The target is the archaeal large ribosomal subunit protein eL20.

Target sequence: MGVKGDKMKVYRIAGLYSPKGKKWYKFSKDVVADDESAAIEKVYSIIGSKYGIKRRLVDIKAIQEIKPEESNDPMVKYLTSGGNE

Starting antibody Fv, with heavy (HC) and light (LC) chains each numbered sequentially: VH: EVQLQESGPSLVKPSQTLSLTCSVTGDSVTEFFWSWIRKFPGNKLEYMGYIKGDGSTDYHPSLKSRISITRDTSKNQYYLQLNSVTTEDTATYYCARLTDGYWGQGTSVTVSS VL: DIVLTQSPATLSVTPGDSVSLSCRASQSVGILLHWYQQKSHESPRLLIKYATSLMSGIPSRFSGSGSGTDFTLSINSVETEDFGMYFCQQSTFSSTTFGGGTKLEIK

The two are predicted to dock like this:
């Protein structure tokens, strides 16, 4: 998680992923991270743990810093609302 | 480790079709994205298009009317066809998996009478 | 298409110098900017992915920085093996494009 003295940053990462390498599906995921590189690593970890998908089956096509209030992701809302995690 | 190797003619006449083969080992052409890129005299690189693991394709708009990318899954190969070539198609052609940066050695193609 | 403009076109240096190569994108690509090296008679070699992430086996004298539209590849203490062409590359939903290259040559 980021440094408490700085505002938490939220990144929206979008791209393509493929469970078996054949069909490719679009994804969009909002994550809290210190910078874009950390955000990309979190997305790889989330897709990997949730779907068992290796990094080479994920193709990141967009990354954008967004305001926390622009995200509807429950984990982002929890972490950025001050809910003492 | 994945390896890619281009093959095909080094000389093609104007108005003919350029046909190249990429032989892939180490991974299956039924997975990932498999691209063709060319390098013109003067070192300018141009992305041409790709074929996905399911056989669907995407082509650069400037080439869309002349390009076809196909594959043979039993041979683990994918192919480039470029129709109606001109001298401006003279280049070194590479096959590549761009997502993690694996390229073939390249094959030089000259389009000349 | 997103245009990638590299400068300078040629950079002449002596081994041991430290150098910086620029790549500018016509619109933001976030950190989805990658760097390749291509030596004479070789295929391109991926050096850096996502602006800053050094690929396995690439010497630590190479580093990358930048985000959005302005990116830099730095080589701390150039070695004789580093001379050659350097290209930036981006892939976004809109396109895949390459920069025009910077030739790093011996002075």
């Amino acid at each position: 998680m980021g440094v408490k003295g700085d505002k938490m940053k939220v990144y929206r990462i979008a791209g393509l992923y493929s469970p078996k390498g054949k069909k490719w599906y679009k994804f969009s995921k909002d994550v809290v991270a210190d910078d874009e590189s950390a955000a990309i690593e979190k997305v790889y970890s989330i897709i990997g743990s949730k779907y068992g998908i290796k990094r080479r089956l994920v193709d990141i096509k967009a990354i954008q810093e967004i305001k926390p209030e622009e995200s509807n992701d429950p984990m982002v809302k929890y972490l950025t609302s001050g809910g003492n995690e | 480790e994945v390896q890619l190797q281009e093959s095909g003619p080094s000389l093609v006449k104007p108005s003919q079709t350029l046909s190249l083969t990429c032989s892939v080992t180490g991974d299956s052409v039924t997975e990932f994205f498999w691209s063709w890129i060319r390098k013109f005299p003067g070192n300018k690189l141009e992305y041409m298009g790709y074929i996905k693991g399911d056989g669907s394709t995407d082509y650069h708009p400037s080439l869309k009317s002349r390009i076809s990318i196909t594959r043979d899954t039993s041979k683990n190969q994918y192919y480039l066809q470029l129709n109606s070539v001109t001298t401006e198609d003279t280049a070194t052609y590479y096959c590549a998996r761009l997502t993690d940066g694996y390229w073939g050695q390249g094959t030089s193609v000259t389009v000349s009478s | 298409d997103i245009v990638l403009t590299q400068s300078p076109a040629t950079l002449s240096v002596t081994p041991g110098d430290s150098v910086s190569l620029s790549c500018r994108a016509s619109q933001s690509v976030g950190i989805l900017l990658h760097w390749y090296q291509q030596k004479s008679h070789e295929s391109p070699r991926l050096l850096i992915k996502y602006a800053t992430s050094l690929m396995s086996g690439i010497p630590s004298r190479f580093s990358g920085s930048g985000s959005g539209t302005d990116f830099t590849l730095s080589i701390n203490s150039v070695e004789t093996e580093d001379f050659g062409m350097y290209f930036c590359q981006q892939s976004t939903f809109s396109s895949t494009t390459f920069g025009g290259g910077t030739k790093l040559e011996i002075k």

Every structure and outcome here is a computational prediction, and no binding was measured.

## Variant 1: LC Y50F and F93L

LC Y50F with LC F93L gives a far poorer predicted binder than the starting design. Originally, LC Tyr50 lies against target Ile40 and hydrogen-bonds to target Tyr44, while LC Phe93 covers target Ala14, Lys61 and Ala62. The substitutions remove a hydroxyl and an aromatic ring, but the complex cannot be modelled reliably, so neither can be singled out.

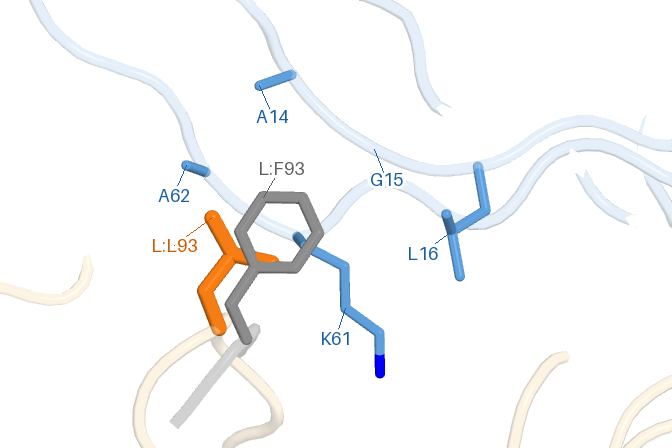
LC F93L near target Ala14, Lys61 and Ala62, with the old side chain gray, the new one orange and the target blue. Throughout, dashed lines are the polar contacts of just the one model drawn; a bond that most other predictions lack is treated as absent in the text.

## Variant 2: LC G30S

With LC G30S, the modelled interaction gets stronger, and this becomes the incumbent. Glycine only grazes target Ile63, and serine adds faint contact with target Glu36. LC Ile31 now reaches target Ile63, while LC Ser67 loses its hydrogen bond to target Glu36. The benefit may be indirect, through a repositioned CDR-L1.

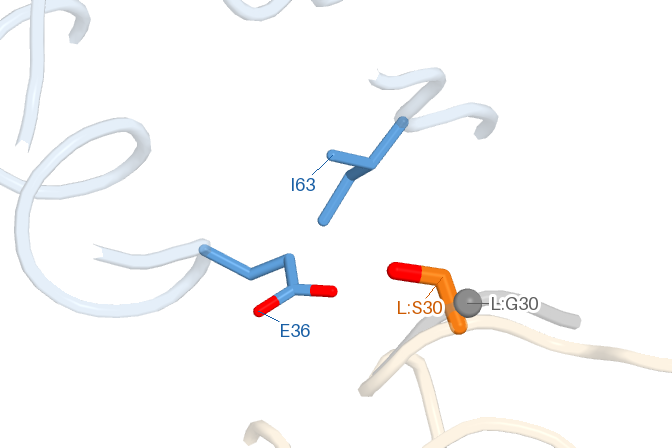
LC G30S beside target Glu36 and Ile63.

## Variant 3: LC S30N and L32M

Combining LC S30N and LC L32M makes a poorer predicted binder. Asparagine gains a hydrogen bond to the target's Ile63 backbone, and methionine keeps leucine's contacts along target Ile60 to Ile63. Between them, however, LC Ile31 loses target Ser37 and Ile63, which may outweigh the gains.

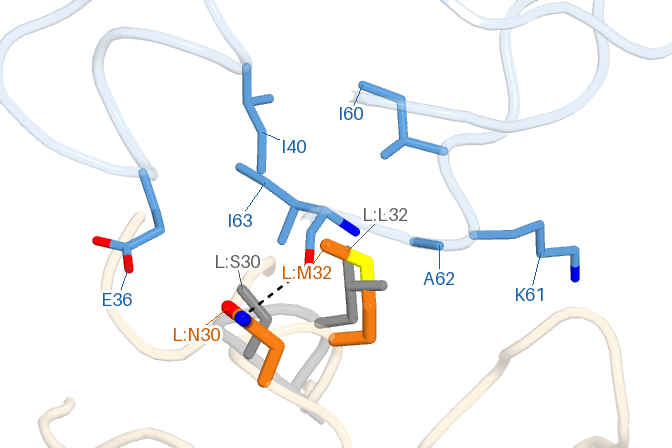
LC S30N and L32M with target Glu36, Ile40 and Ile60 to Ile63.

## Variant 4: HC F33S, LC L32T

HC F33S and LC L32T make the modelled interaction much weaker. HC Ser33 keeps target Trp24 but loses Leu16, and LC Thr32 gives up target Ala62 and Ile63. New hydrogen bonds form elsewhere, but apparently cannot repay the loss of nonpolar contact on both chains.

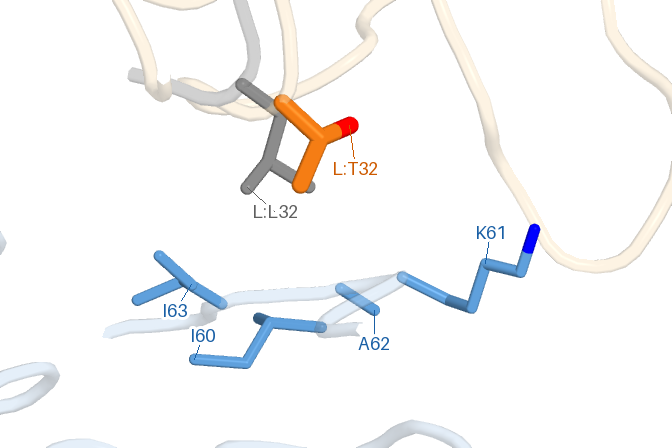
LC L32T against target Ile60 to Ile63.

## Variant 5: HC T30S, LC Y50Q

HC T30S with LC Y50Q leaves predicted binding about the same. HC residue 30 stays marginal, near target Gly21 and Lys22. Glutamine gives up tyrosine's packing and hydrogen bond, merely brushing target Ile40, Tyr44 and Ile60. Hydrogen bonds from LC Ser67 to target Glu36 and LC Ser91 to target Lys61 may compensate.

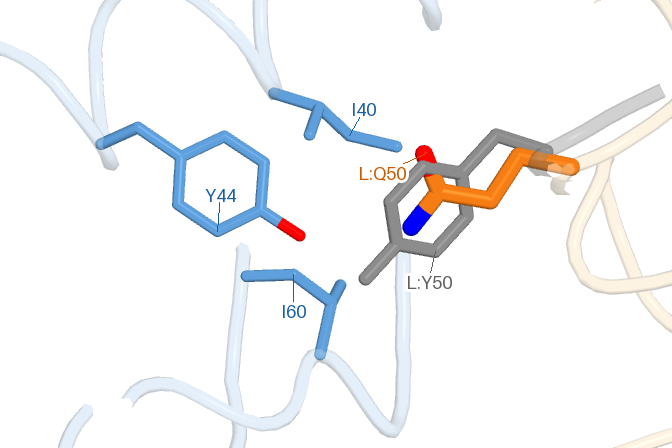
LC Y50Q near target Ile40, Tyr44 and Ile60.

## Variant 6: HC E31N, LC Y50V

The variant carrying HC E31N and LC Y50V is a poorer predicted binder. Asparagine keeps glutamate's contact with target Gly21, but valine makes no lasting contact, and HC Thr99 loses target Asp59. Unlike tyrosine or glutamine, valine may be too short to reach the target helix.

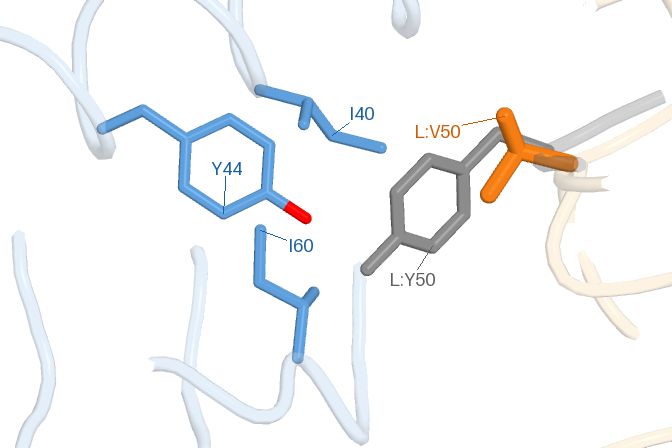
LC Y50V with target Ile40, Tyr44 and Ile60.

## Variant 7: HC T99Q, LC L32N

With HC T99Q and LC L32N, the modelled interaction gets far weaker. HC Gln99 still meets target Asp59. LC Asn32 hydrogen-bonds to the target's Lys61 backbone but abandons Ile60, Ala62 and Ile63, while LC Tyr50 loses target Tyr44. As in variant 4, a polar side chain seems ill suited to this largely nonpolar stretch.

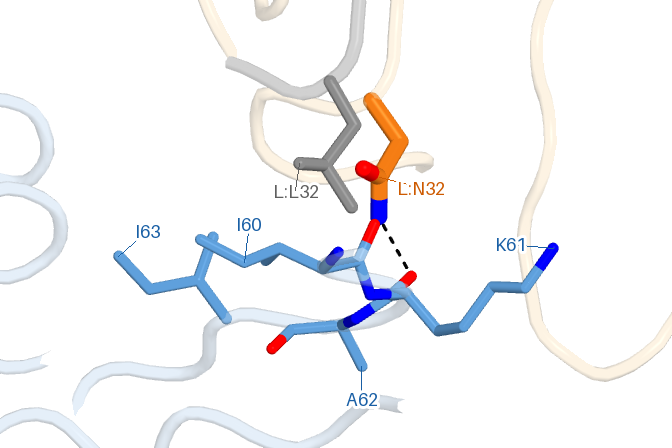
LC L32N beside target Ile60 to Ile63.

## Variant 8: HC T30D, LC S95G

HC T30D with LC S95G is a better predicted binder, and both substitutions pass into the incumbent. Where threonine only skims target Gly21 and Lys22, aspartate forms a salt bridge with that lysine. LC residue 95 has no lasting target contact in either form. The charge pair is the likelier cause, though glycine could affect CDR-L3 indirectly.

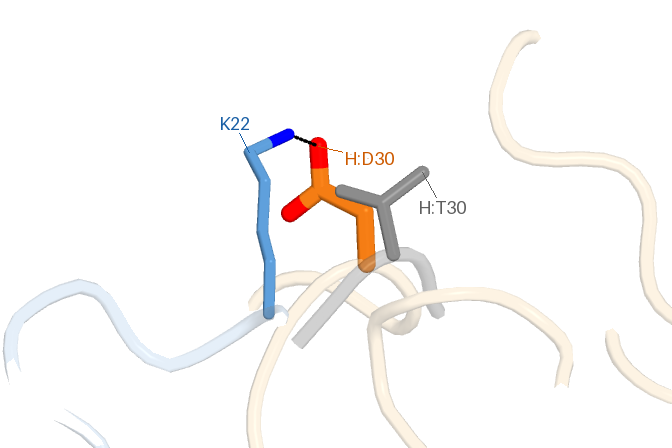
HC T30D beside target Lys22.

## Variant 9: HC E31T

HC E31T makes no real difference to the modelled interaction and is not kept. Threonine rests against target Gly21 just as glutamate does, suggesting that this contact needs no charge.

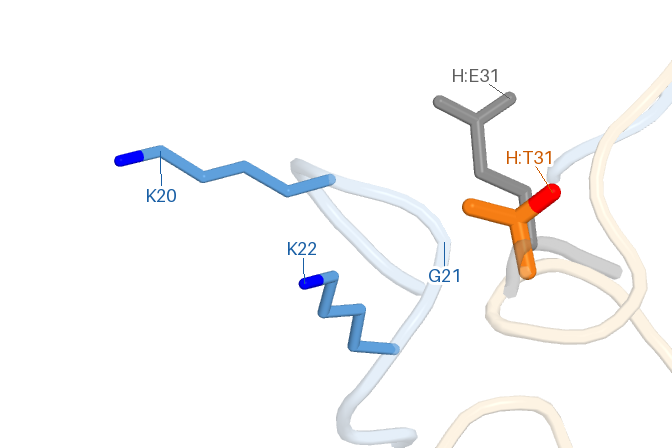
HC E31T by target Lys20, Gly21 and Lys22.

## Variant 10: LC T52I and T92I

Together, LC T52I and LC T92I yield a poorer predicted binder. Before and after, these positions only graze target Ser37 and Lys61, respectively, and LC Ser91 even gains a hydrogen bond. The contacts do not explain the decline.

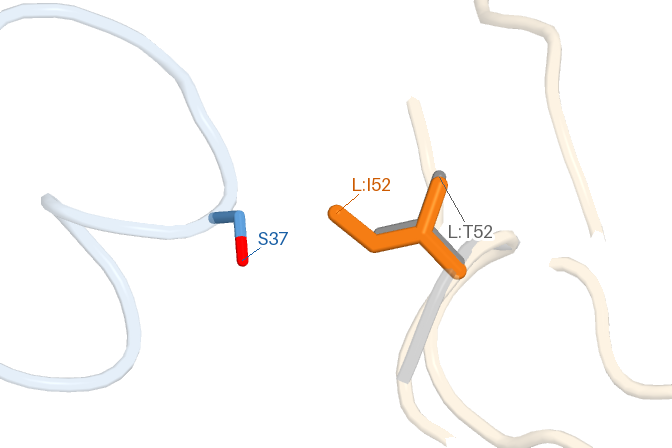
LC T52I near target Ser37.

## Variant 11: HC K52I, LC F93W

HC K52I with LC F93W is predicted to bind about as well as the incumbent. Isoleucine takes over lysine's contact with target Trp24. Tryptophan extends to target Gly15, Leu16 and Lys26 but loses Ala62, so the larger ring appears to fit without an evident advantage.

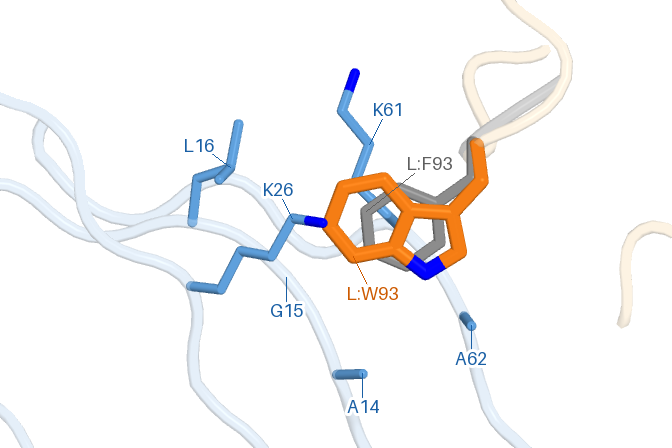
LC F93W among target Ala14 to Leu16, Lys26, Lys61 and Ala62.

## Variant 12: HC G53R, LC T52V

HC G53R and LC T52V greatly weaken the modelled interaction. Where glycine hardly meets the target, arginine hydrogen-bonds to target Ser18 and lies against Lys22, Trp24 and Leu57. But HC Asp27 loses its salt bridge to target Arg56, and HC Glu31 and Phe32 lose their hold on target Gly21. LC Val52 remains peripheral, so the bulky arginine probably displaces CDR-H1.

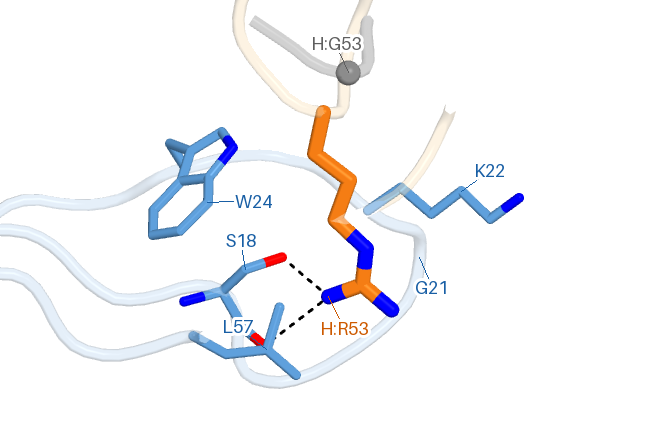
HC G53R among target Ser18, Gly21, Lys22, Trp24 and Leu57.

## Variant 13: HC E31D and F33S

Pairing HC E31D with HC F33S gives a poorer predicted binder. HC Asp31 adds a salt bridge to target Lys22, but the bridge from HC Asp27 to target Arg56 disappears. Serine again loses phenylalanine's contact with target Leu16 and offers no replacement. Either loss could contribute.

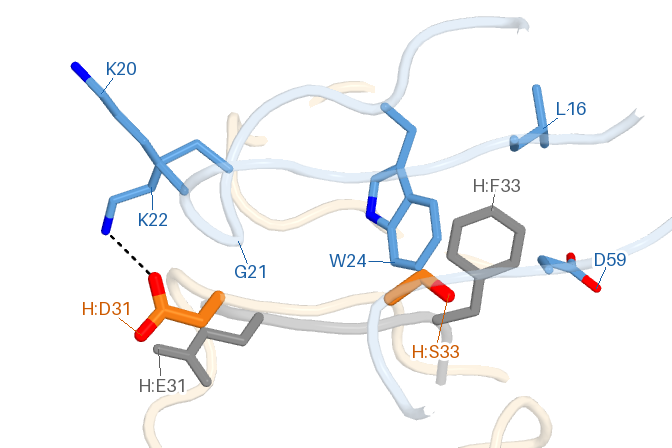
HC E31D and F33S with target Leu16, Gly21, Lys22 and Trp24.

## Variant 14: HC R97S, LC I31H

With HC R97S and LC I31H, the modelled interaction gets weaker. Serine removes a positive charge near target Arg56, which now pairs with HC Asp100. That looks favorable, so suspicion falls on histidine, which hydrogen-bonds to target Ser37 but lacks isoleucine's contact with target Ile63. Neither substitution is tested alone.

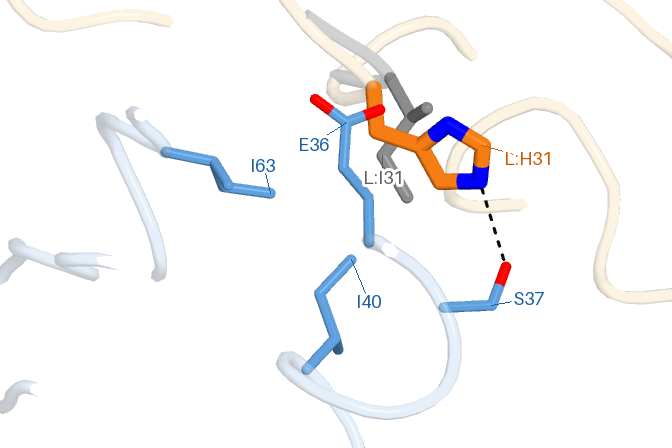
LC I31H among target Glu36, Ser37, Ile40 and Ile63.

## Variant 15: HC F33K

HC F33K alone leaves predicted binding essentially unchanged, and the incumbent stands. Like serine, lysine keeps target Trp24 and loses Leu16, but it also reaches target Asp59 to form a salt bridge. That gain plausibly balances the lost packing and the nearby positive charge of target Lys61.

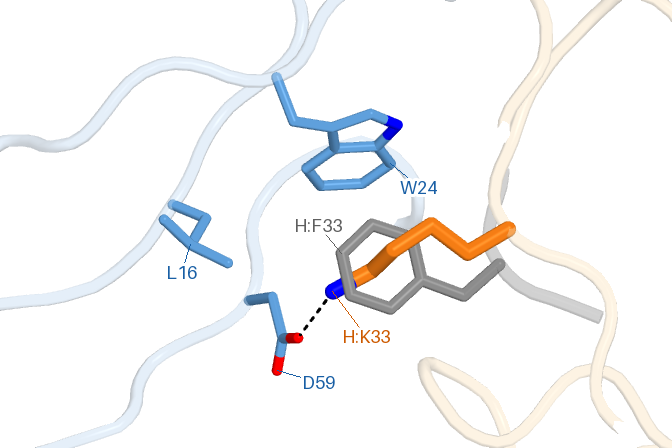
HC F33K with target Leu16, Trp24 and Asp59.

## Variant 16: HC F32G and F33K

HC F32G together with HC F33K is a better predicted binder and becomes the incumbent. Glycine gives up the ring's contacts with target Arg56 and Leu57, but keeps the backbone hydrogen bond to target Gly21 and adds one to Trp24. HC Lys33 pairs with target Asp59, now without the close approach to Lys61, and HC Glu31 gains a salt bridge to target Arg56. Comparison with variant 15 credits glycine, at least alongside lysine, perhaps because it lets the loop settle closer.

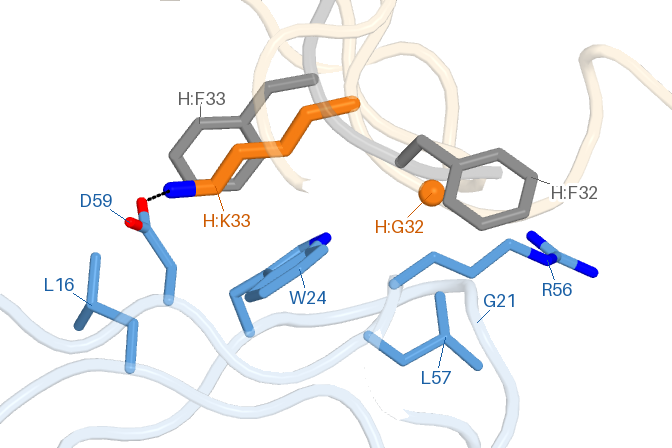
HC F32G and F33K with target Gly21, Trp24, Arg56, Leu57 and Asp59.

## Variant 17: HC R97W, LC T96N

HC R97W with LC T96N leaves the modelled interaction about level. Tryptophan replaces the like-charge encounter with target Arg56 by packing against it, but HC Thr99 loses target Arg56 and Asp59, possibly cancelling the benefit. LC residue 96 still only brushes target Lys61.

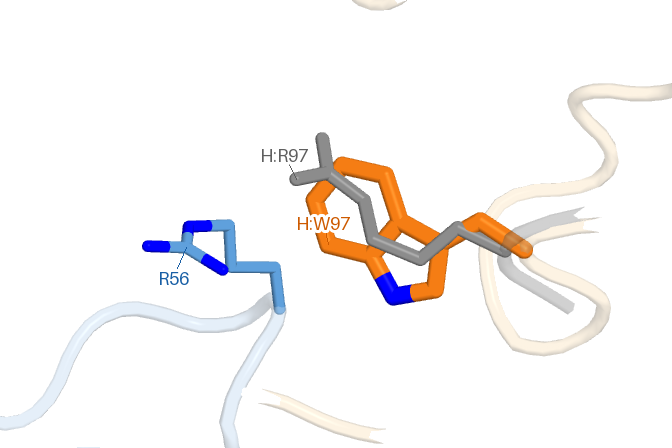
HC R97W beside target Arg56.

## Variant 18: HC E31D and D100G

With HC E31D and HC D100G, predicted binding is much the same, so neither is kept. The shorter acid preserves the salt bridge to target Arg56 but loses Gly21. Glycine drops HC Asp100's contact with target Arg56, which therefore seems dispensable.

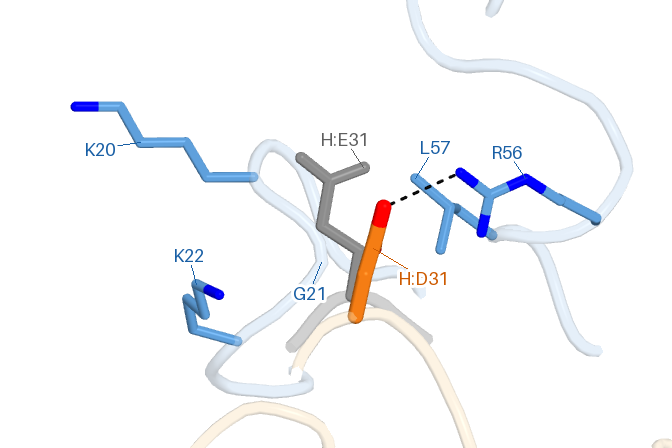
HC E31D near target Gly21, Lys22, Arg56 and Leu57.

## The resulting design

The best design is variant 16, a far better predicted binder than the start, with a confidently modelled interface. It carries HC T30D, F32G and F33K, and LC G30S and S95G.

Final sequence: VH: EVQLQESGPSLVKPSQTLSLTCSVTGDSVDEGKWSWIRKFPGNKLEYMGYIKGDGSTDYHPSLKSRISITRDTSKNQYYLQLNSVTTEDTATYYCARLTDGYWGQGTSVTVSS VL: DIVLTQSPATLSVTPGDSVSLSCRASQSVSILLHWYQQKSHESPRLLIKYATSLMSGIPSRFSGSGSGTDFTLSINSVETEDFGMYFCQQSTFSGTTFGGGTKLEIK

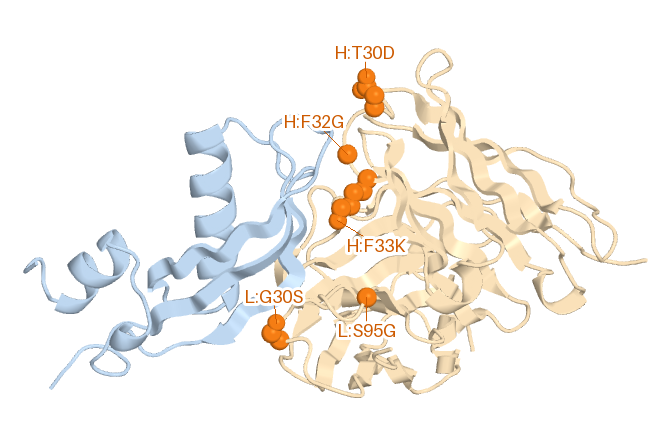
The final complex, with the target pale blue, the binder pale orange and the substituted side chains as orange spheres.

On the heavy chain, the predictions favor complementary charges: acids at HC 27 and 31 for target Arg56, an acid at HC 30 for target Lys22, and lysine at HC 33 for target Asp59, with glycine beside it at HC 32. Backbone hydrogen bonds hold the target loop from Gly21 to Trp24.

On the light chain, they favor nonpolar packing. LC Ile31 and Leu32, preceded by serine, cover the target's helix at Ile40 and strand at Lys61 to Ile63. An aromatic ring suits LC 93, and LC 50 appears to need reach, as tyrosine or glutamine provides, though reach alone may not suffice.

The predictions argue against small polar residues at LC 32, serine at HC 33 and bulk at HC 53, although all come from paired substitutions. An added hydrogen bond or salt bridge often brings no predicted gain when established contacts are lost with it.